Q: The target is a short-chain dehydrogenase from Pseudomonadota.

Target sequence: MSDILNGKVVVVTGASSGIGRAIALRAAEHGARAVIVSDVTETPREGGEPAAEVIRALGVPALFVKADVSKRTENDALVAAACSR

Starting binder: SDDVILINAGEGGFRFIDDDGAYVEAEYDEENDELTITASSEEILEQAAELYAEIYDIDDEDLIEEISEYTAVLRKVTLDDKTLLLFLQLFRKQ

Folding the sequences together gives this model.
């Protein structure tokens, strides 16, 4: 549709399932340079392909990073890793 | 690092915070079809209300309840592609 997120690296936590998964897919569709999908598991609760695989099929770089962001140190590490990209 | 958008998503909502501390939180009340938005500034909240009215093609005054300068309730909202588009556009403006 558009390049709303052109040039942005978008990190989504809770992103394997539900609204987080939908957000990650839409970010890829709207111009994100890359999408980092973070969750405690890669497997979507509702079934289907892992979000990172769907995003890569759209031609957008994507990476799954296992993290429990209820733990502050894992959330901070995820942000730091994304910033290095 | 200036080019990173972090979105924390959960079962009932999500939160965006940029590098400068600007933030938007959204919580969805499925029972009442209402979305509660909390923002770090009045300007961001006003932008959200404008996008809501535009994307949902509705009169905004009867369906928006300002609880404070930083919190509003949007009524007759479903958590669908329109809602996601609203927040993607809002995040870009930040």
């Amino acid at each position: 549709m558009s390049d709303i997120l052109n040039g942005k690296v978008v990190v989504v936590t809770g992103a394997s399932s539900g609204i987080g998964r939908a957000i990650a897919l839409r970010a890829a569709e709207h111009g994100a340079r890359a999408v980092i999908v973070s969750d405690v598991t890669e497997t979507p609760r509702e079934g289907g392909e892992p979000a990172a695989e769907v995003i890569r099929a759209l031609g957008v770089p994507a990476l799954f990073v296992k993290a429990d962001v209820s733990k502050r140190t894992e959330n901070d590490a995820l942000v730091a890793a994304a910033c290095s990209r | 690092s200036d080019d990173v958008i972090l979105i924390n998503a959960g079962e009932g909502g999500f939160r965006f915070i940029d590098d400068d501390g600007a933030y938007v939180e959204a919580e969805y009340d499925e029972e009442n079809d209402e979305l509660t938005i909390t923002a770090s500034s009045e300007e961001i909240l006003e932008q959200a209300a404008e996008l809501y009215a535009e994307i949902y093609d509705i009169d905004d005054e009867d369906l928006i309840e300002e609880i404070s300068e930083y919190t509003a309730v949007l009524r007759k909202v479903t958590l669908d592609d329109k809602t996601l588009l609203l927040f993607l556009q809002l995040f870009r403006k930040q």

All structures and binding outcomes here are computed, and none is measured. What happens to the binder with L6A and L85G?

A: This mutant is predicted to weaken binding, so the parent sequence stays. Leu6, in the binder's first strand, rests against target Val11, which alanine hardly reaches. Leu85, in its second helix, only grazes target Met1, Ile4 and His30, and glycine gives up even that. Lost packing or a more flexible helix could be responsible.

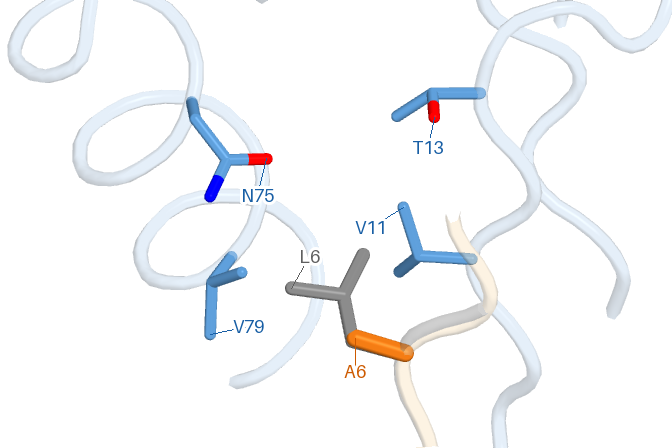
L6A near target Val11, Thr13, Asn75 and Val79, with the old side chain gray, the new one orange and target residues blue. The close-ups each come from a single predicted structure, whose polar contacts are dashed; some don't hold up in repeat predictions, and the text doesn't count them.

Q: What about D2W with I7Q?

A: The pair is expected to reduce affinity greatly, and the binder can no longer be placed reliably. Its loop residue Asp2 only brushes target Lys8, but Ile7 makes backbone hydrogen bonds with target Val11 and Thr13 and packs against Ile23. Polar glutamine probably suits that nonpolar spot poorly, though the tryptophan may contribute.

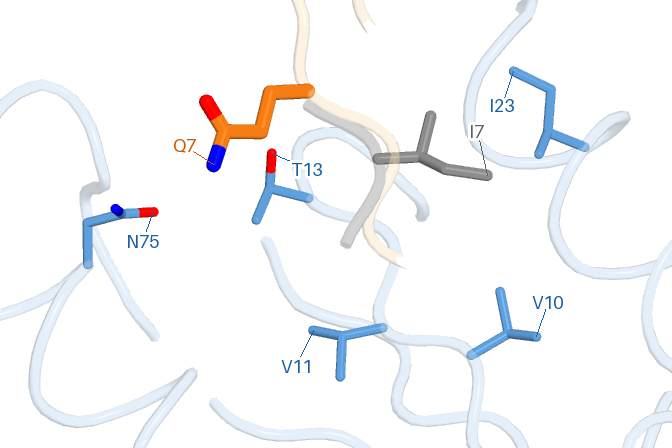
I7Q laid onto the parent's pose, near target Val10, Val11, Thr13 and Ile23.

Q: How do L88A and R92H fare in the second helix?

A: They are computed to be unfavorable. Binder Leu88 lies against target Arg26 and His30, whereas alanine merely skims target Ile4 and Leu5. His92 keeps the arginine's contacts with target Ile4. Binder Leu85 picks up that residue too, while Leu84 loses target Ala22. Thinner packing on the target helix seems the likelier cause.

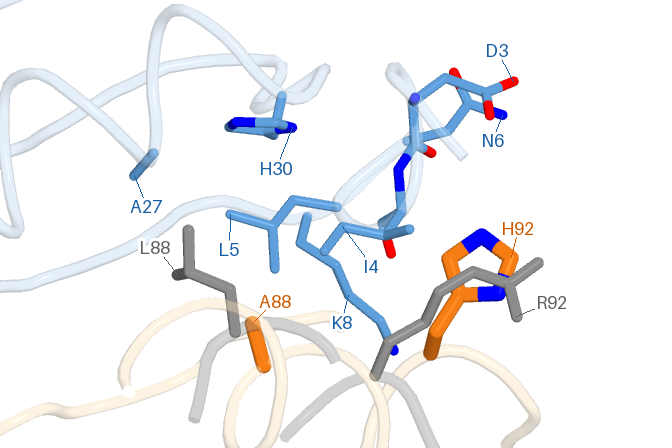
L88A and R92H near target Ile4, Leu5, Ala27 and His30.

Q: And V4M, I5F and I7M, all in the first strand?

A: These are predicted to impair binding severely, leaving no dependable bound structure. In the parent sequence, Val4 meets target Ala82 and Cys83, while Ile5 and Ile7 pair with the target's backbone at Val9, Val11 and Thr13. Replacing these beta-branched residues with longer side chains may disturb that pairing, though no single mutation can be blamed.

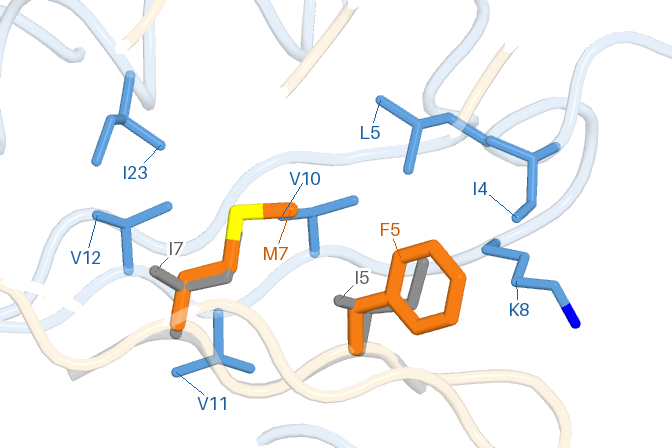
I7M and I5F near target Lys8, Val10, Val12 and Ile23.

Q: What do L6I and F14Q do?

A: They are predicted to diminish binding sharply, and the binder's position becomes uncertain. Its Leu6 normally touches target Val11, and Phe14, on the second strand, covers target Ile19 and Ile23. Glutamine is a poor match for that hydrophobic patch, making it a stronger suspect than the conservative isoleucine.

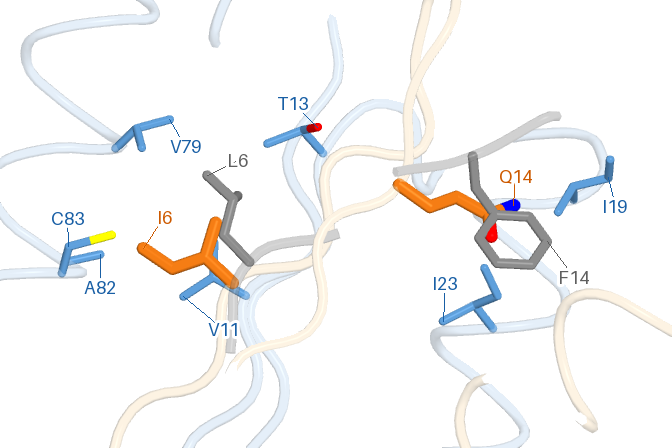
L6I and F14Q near target Val11, Ile19, Ile23 and Val79.

Q: What comes of I7V with L85D?

A: This mutant is predicted to strengthen binding greatly and becomes the parent sequence. Binder Val7 keeps the strand pairing and the contact with target Ile23, adding packing on Val12 and a further hydrogen bond to Thr13. Where Leu85 hardly reached the target, Asp85 forms a salt bridge with target Arg26 and a hydrogen bond to His30. Binder Leu88 shifts from target His30 to Ala27. A snugger strand and complementary charge could both help.

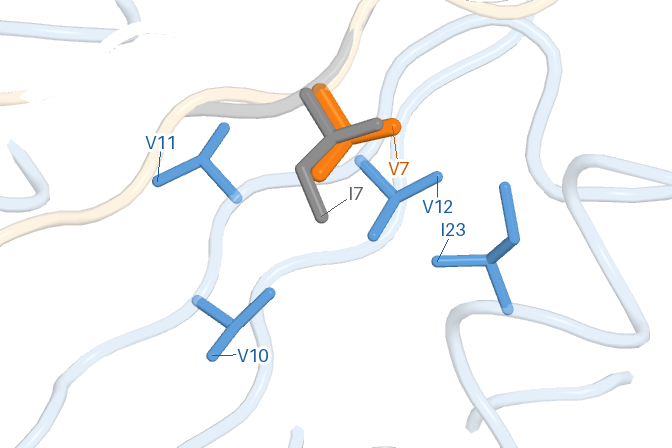
I7V near target Val10, Val11, Val12 and Ile23.

Q: How about V4I, N8D and G12N?

A: Together they are expected to enhance affinity, and all are carried forward. Binder Ile4 sits against target Ala82 and Cys83 as valine did, and Asp8 hydrogen-bonds to target Thr13 as asparagine did. Loop position 12 makes no lasting contact either way, and Val7 loses its extra bond to target Thr13. These contacts do not explain the gain.

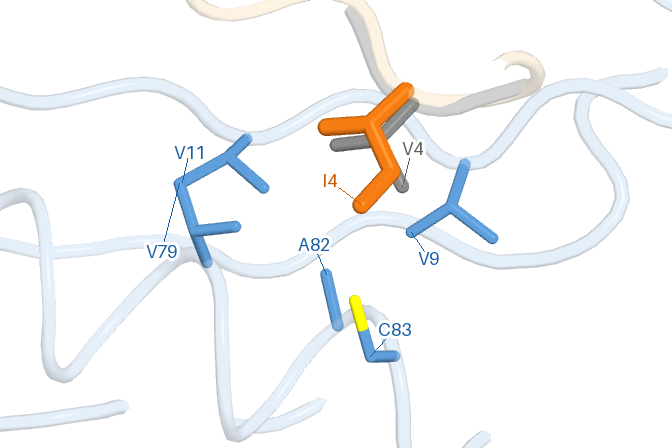
V4I near target Val9, Val11, Val79, Ala82 and Cys83.

Q: What follows from L6R and R75K?

A: They are predicted to improve binding and join the parent sequence. Binder Leu6, by now lying against target Val11 and Asn75, gives way to an arginine that hydrogen-bonds to Asn75. The binder's own position 75, in its sixth strand, has no stable target contact before or after. The long side chain reaching a polar partner is a plausible cause, although the mutations are not separated.

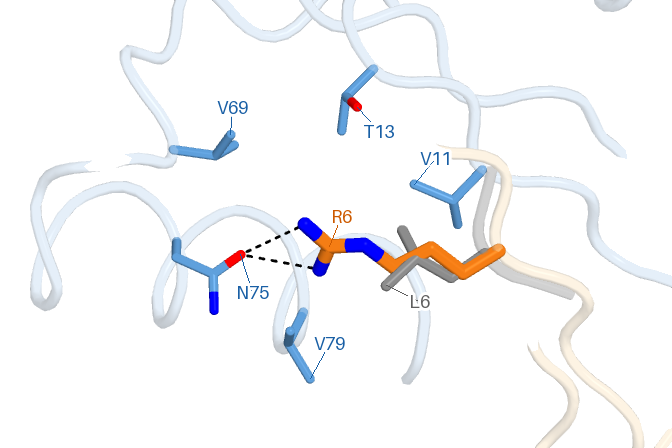
L6R near target Val11, Thr13, Val69, Asn75 and Val79.

Q: And E43K, Y70N and L90A?

A: This combination is computed to be unfavorable. The sites lie in the binder's first helix, a loop and its second helix, and none engages the target steadily. Elsewhere, binder Asp81 loses its salt bridge to target Arg26, Leu88 trades target Ala27 for His30, and Arg92 approaches the like charge of target Lys8. The effect appears indirect.

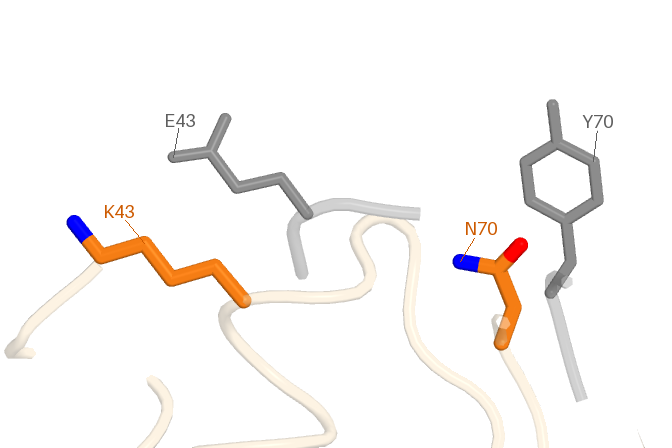
E43K and Y70N, with no target residue close enough to show.

Q: What is the result of A9H and D85H?

A: They are predicted to weaken binding substantially. Binder Ala9, on the first strand, pairs backbone to backbone with target Thr13. Histidine reaches target Ile19 and Gly20 and still bonds to Thr13, but that pairing is gone. His85 gives up the aspartate's bonds to target Arg26 and His30, while binder Phe16 and Leu84 lose target Ile23 and Ile19, respectively. Crowding and lost charge pairing may both count.

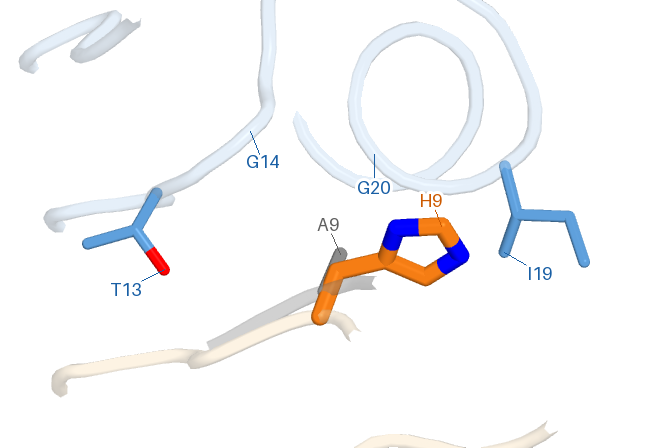
A9H near target Thr13, Gly14, Ile19 and Gly20.

Q: How does D2E with L79A compare?

A: It is expected to reduce affinity markedly. Both sites are in binder loops, and position 2 holds no steady contact with either residue. Leu79 leans on target Ile19, which alanine cannot reach. Binder Leu84 also loses Ile19, and Asp81 parts from target Arg26. Leu79 may therefore both cover the hydrophobic patch and help seat the helix that follows it.

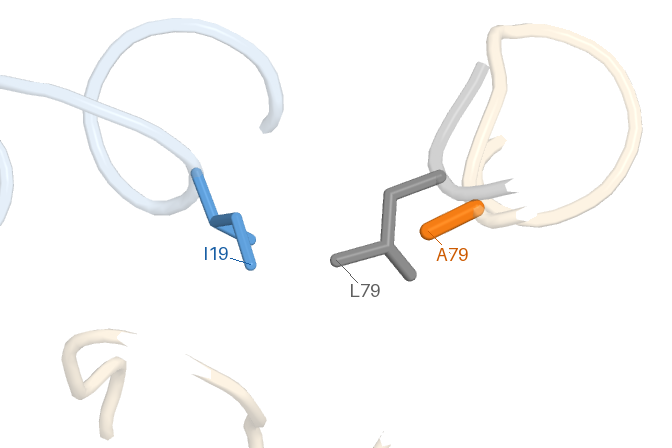
L79A beside target Ile19.

Q: What about A9I and F14V?

A: This mutant is computed to be highly unfavorable. Binder Ile9 presses against target Thr13, Gly14, Ile19 and Gly20 but loses alanine's backbone pairing with Thr13. Val14 only grazes target Ile23, where phenylalanine covered both Ile19 and Ile23. The added contacts apparently cannot make up for disturbed pairing and the missing ring.

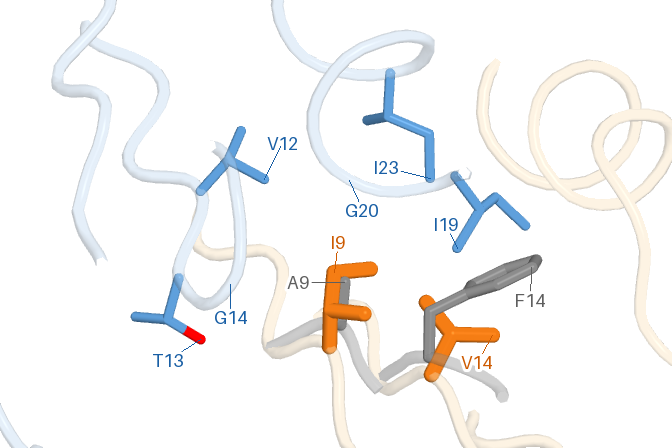
A9I and F14V near target Thr13, Gly14, Ile19, Gly20 and Ile23.

Q: And D2P with A9Y?

A: These are predicted to diminish binding greatly. Binder position 2 stays off the interface. Tyr9 reaches target Ile19 and Gly20, again at the cost of backbone pairing with Thr13. Binder Phe14 loses target Ile19 and Ile23, and Leu79 also loses Ile19, suggesting that the bulky ring displaces its neighbors.

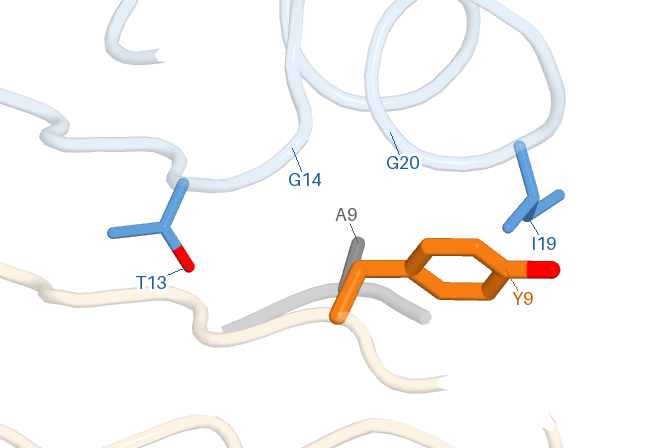
A9Y near target Thr13, Gly14, Ile19 and Gly20.

Q: What happens with D8S and R92H?

A: The pair is predicted to impair binding strongly. Binder Asp8 hydrogen-bonds to target Thr13, which the shorter serine scarcely touches. His92 retains the packing on target Ile4 and adds a bond to its backbone, while binder Leu84 loses target Ile19. The missing Asp8 bond is a reasonable explanation, but R92H cannot be cleared.

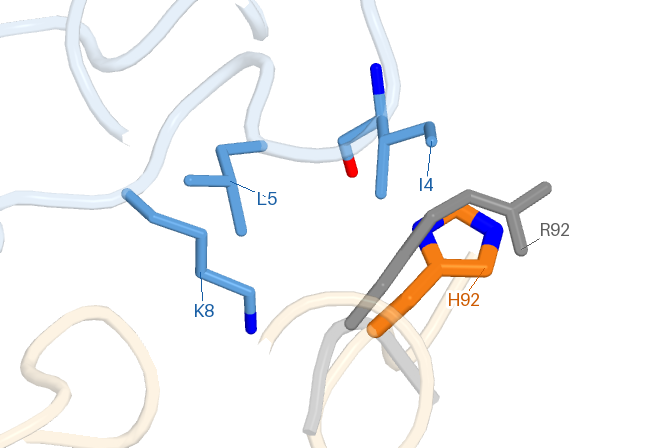
R92H near target Ile4, Leu5 and Lys8.

Q: How do V7I and D8K turn out?

A: They are expected to reduce affinity. Binder Ile7 keeps all of valine's contacts and adds a hydrogen bond to target Thr13. Lys8, however, loses the aspartate's bond to that threonine, and binder Arg6 loses its bond to target Asn75. This again suggests that position 8 needs a hydrogen-bond acceptor of suitable length.

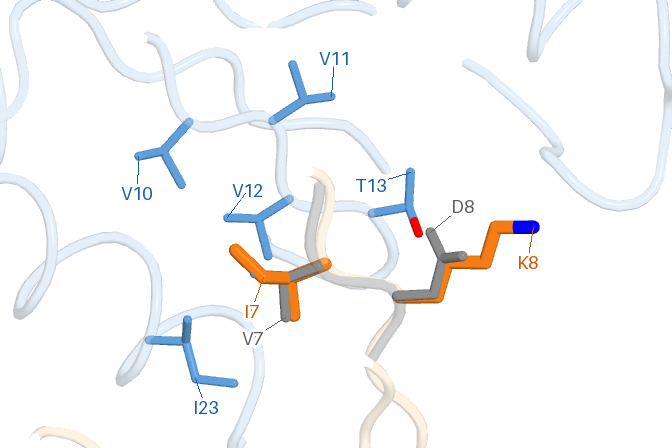
V7I and D8K near target Val11, Val12, Thr13 and Ile23.

Q: What about F16L with L79F?

A: This exchange is predicted to weaken binding. Phe16, on the binder's second strand, touches target Ile23, and leucine does not hold that contact. Phe79 still meets target Ile19, but binder Leu84 loses it and Leu88 loses target Ala27. A ring in the loop seems no substitute for the one on the strand.

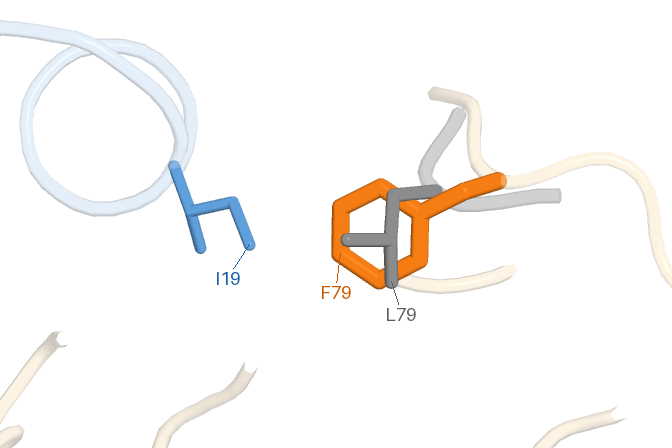
L79F beside target Ile19.

Q: And I17L, I37V and I44L?

A: Predicted binding is essentially unchanged, so the parent sequence is kept. These conservative mutations lie in the binder's second strand, fourth strand and first helix, with no persistent target contact before or after. Binder Asp3 swaps packing on target Lys8 for a salt bridge with Arg33, to no evident net effect.

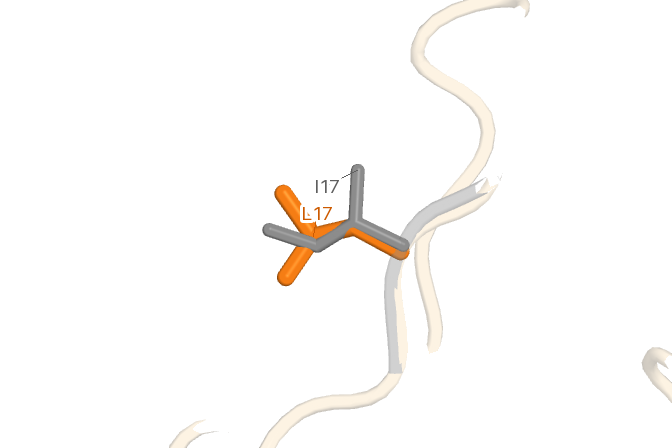
I17L, with no target residue near enough to draw.

Q: What do R6Y, F14D and D81L give?

A: They are computed to be very unfavorable, with no trustworthy placement of the binder. In the parent sequence, Arg6 bonds to target Asn75, Phe14 covers target Ile19 and Ile23, and Asp81, in the second helix, pairs with target Arg26. Putting a charge on the hydrophobic patch while removing one from a salt bridge probably hurts, but each mutation's share is unknown.

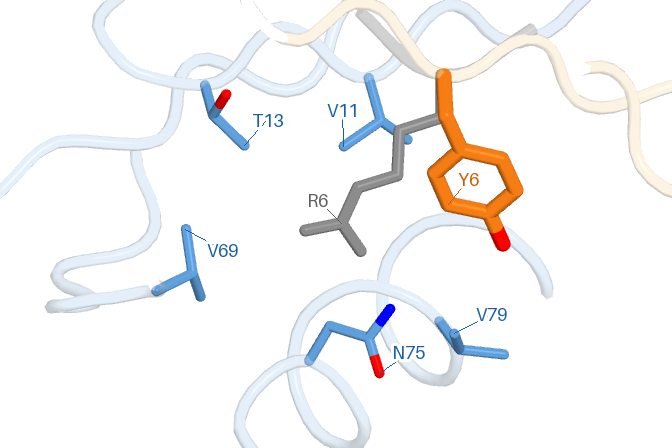
R6Y near target Val11, Thr13, Val69, Asn75 and Val79.

Q: Which design is best overall?

A: The one carrying V4I, L6R, I7V, N8D, G12N, R75K and L85D. Together these are predicted to boost binding greatly over the start, with a confidently modelled interface.

Final binder: SDDIIRVDAGENGFRFIDDDGAYVEAEYDEENDELTITASSEEILEQAAELYAEIYDIDDEDLIEEISEYTAVLKKVTLDDKTLDLFLQLFRKQ

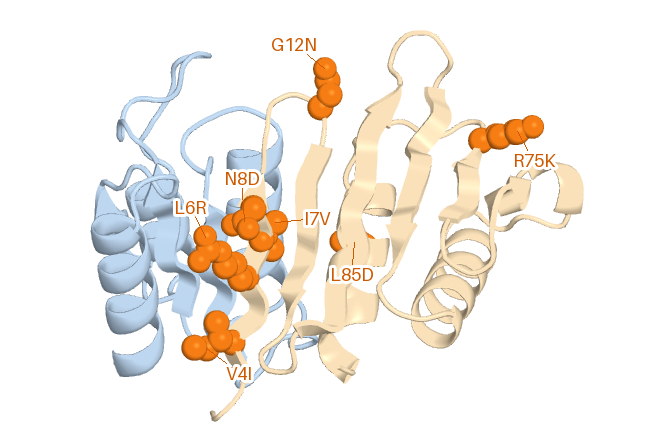
The whole final complex, with the target pale blue, the binder pale orange and side chains that differ from the start as orange spheres.

Q: So what does this target want from a binder?

A: The predictions favor a binder strand whose positions 3, 5, 7 and 9 pair with the target's backbone at Val9, Val11 and Thr13. Along it, they favor beta-branched hydrophobic residues at 4, 5 and 7, a small alanine at 9, arginine at 6 reaching target Asn75, and an acceptor such as aspartate at 8 for target Thr13.

Against the target helix, they favor aromatic Phe14 and Phe16 with Leu79 and Leu84 to cover target Ile19 and Ile23, and Leu88 to lie against target Arg26 and Ala27. Acidic residues at binder positions 81 and 85 complement target Arg26, with Asp85 also reaching His30.

They disfavor bulk at binder position 9, polar residues at 7 or 14, alanine in place of Leu79 or Leu88, and loss of the aspartates facing target Arg26. Because every mutant combines mutations, these preferences for individual positions remain inferences.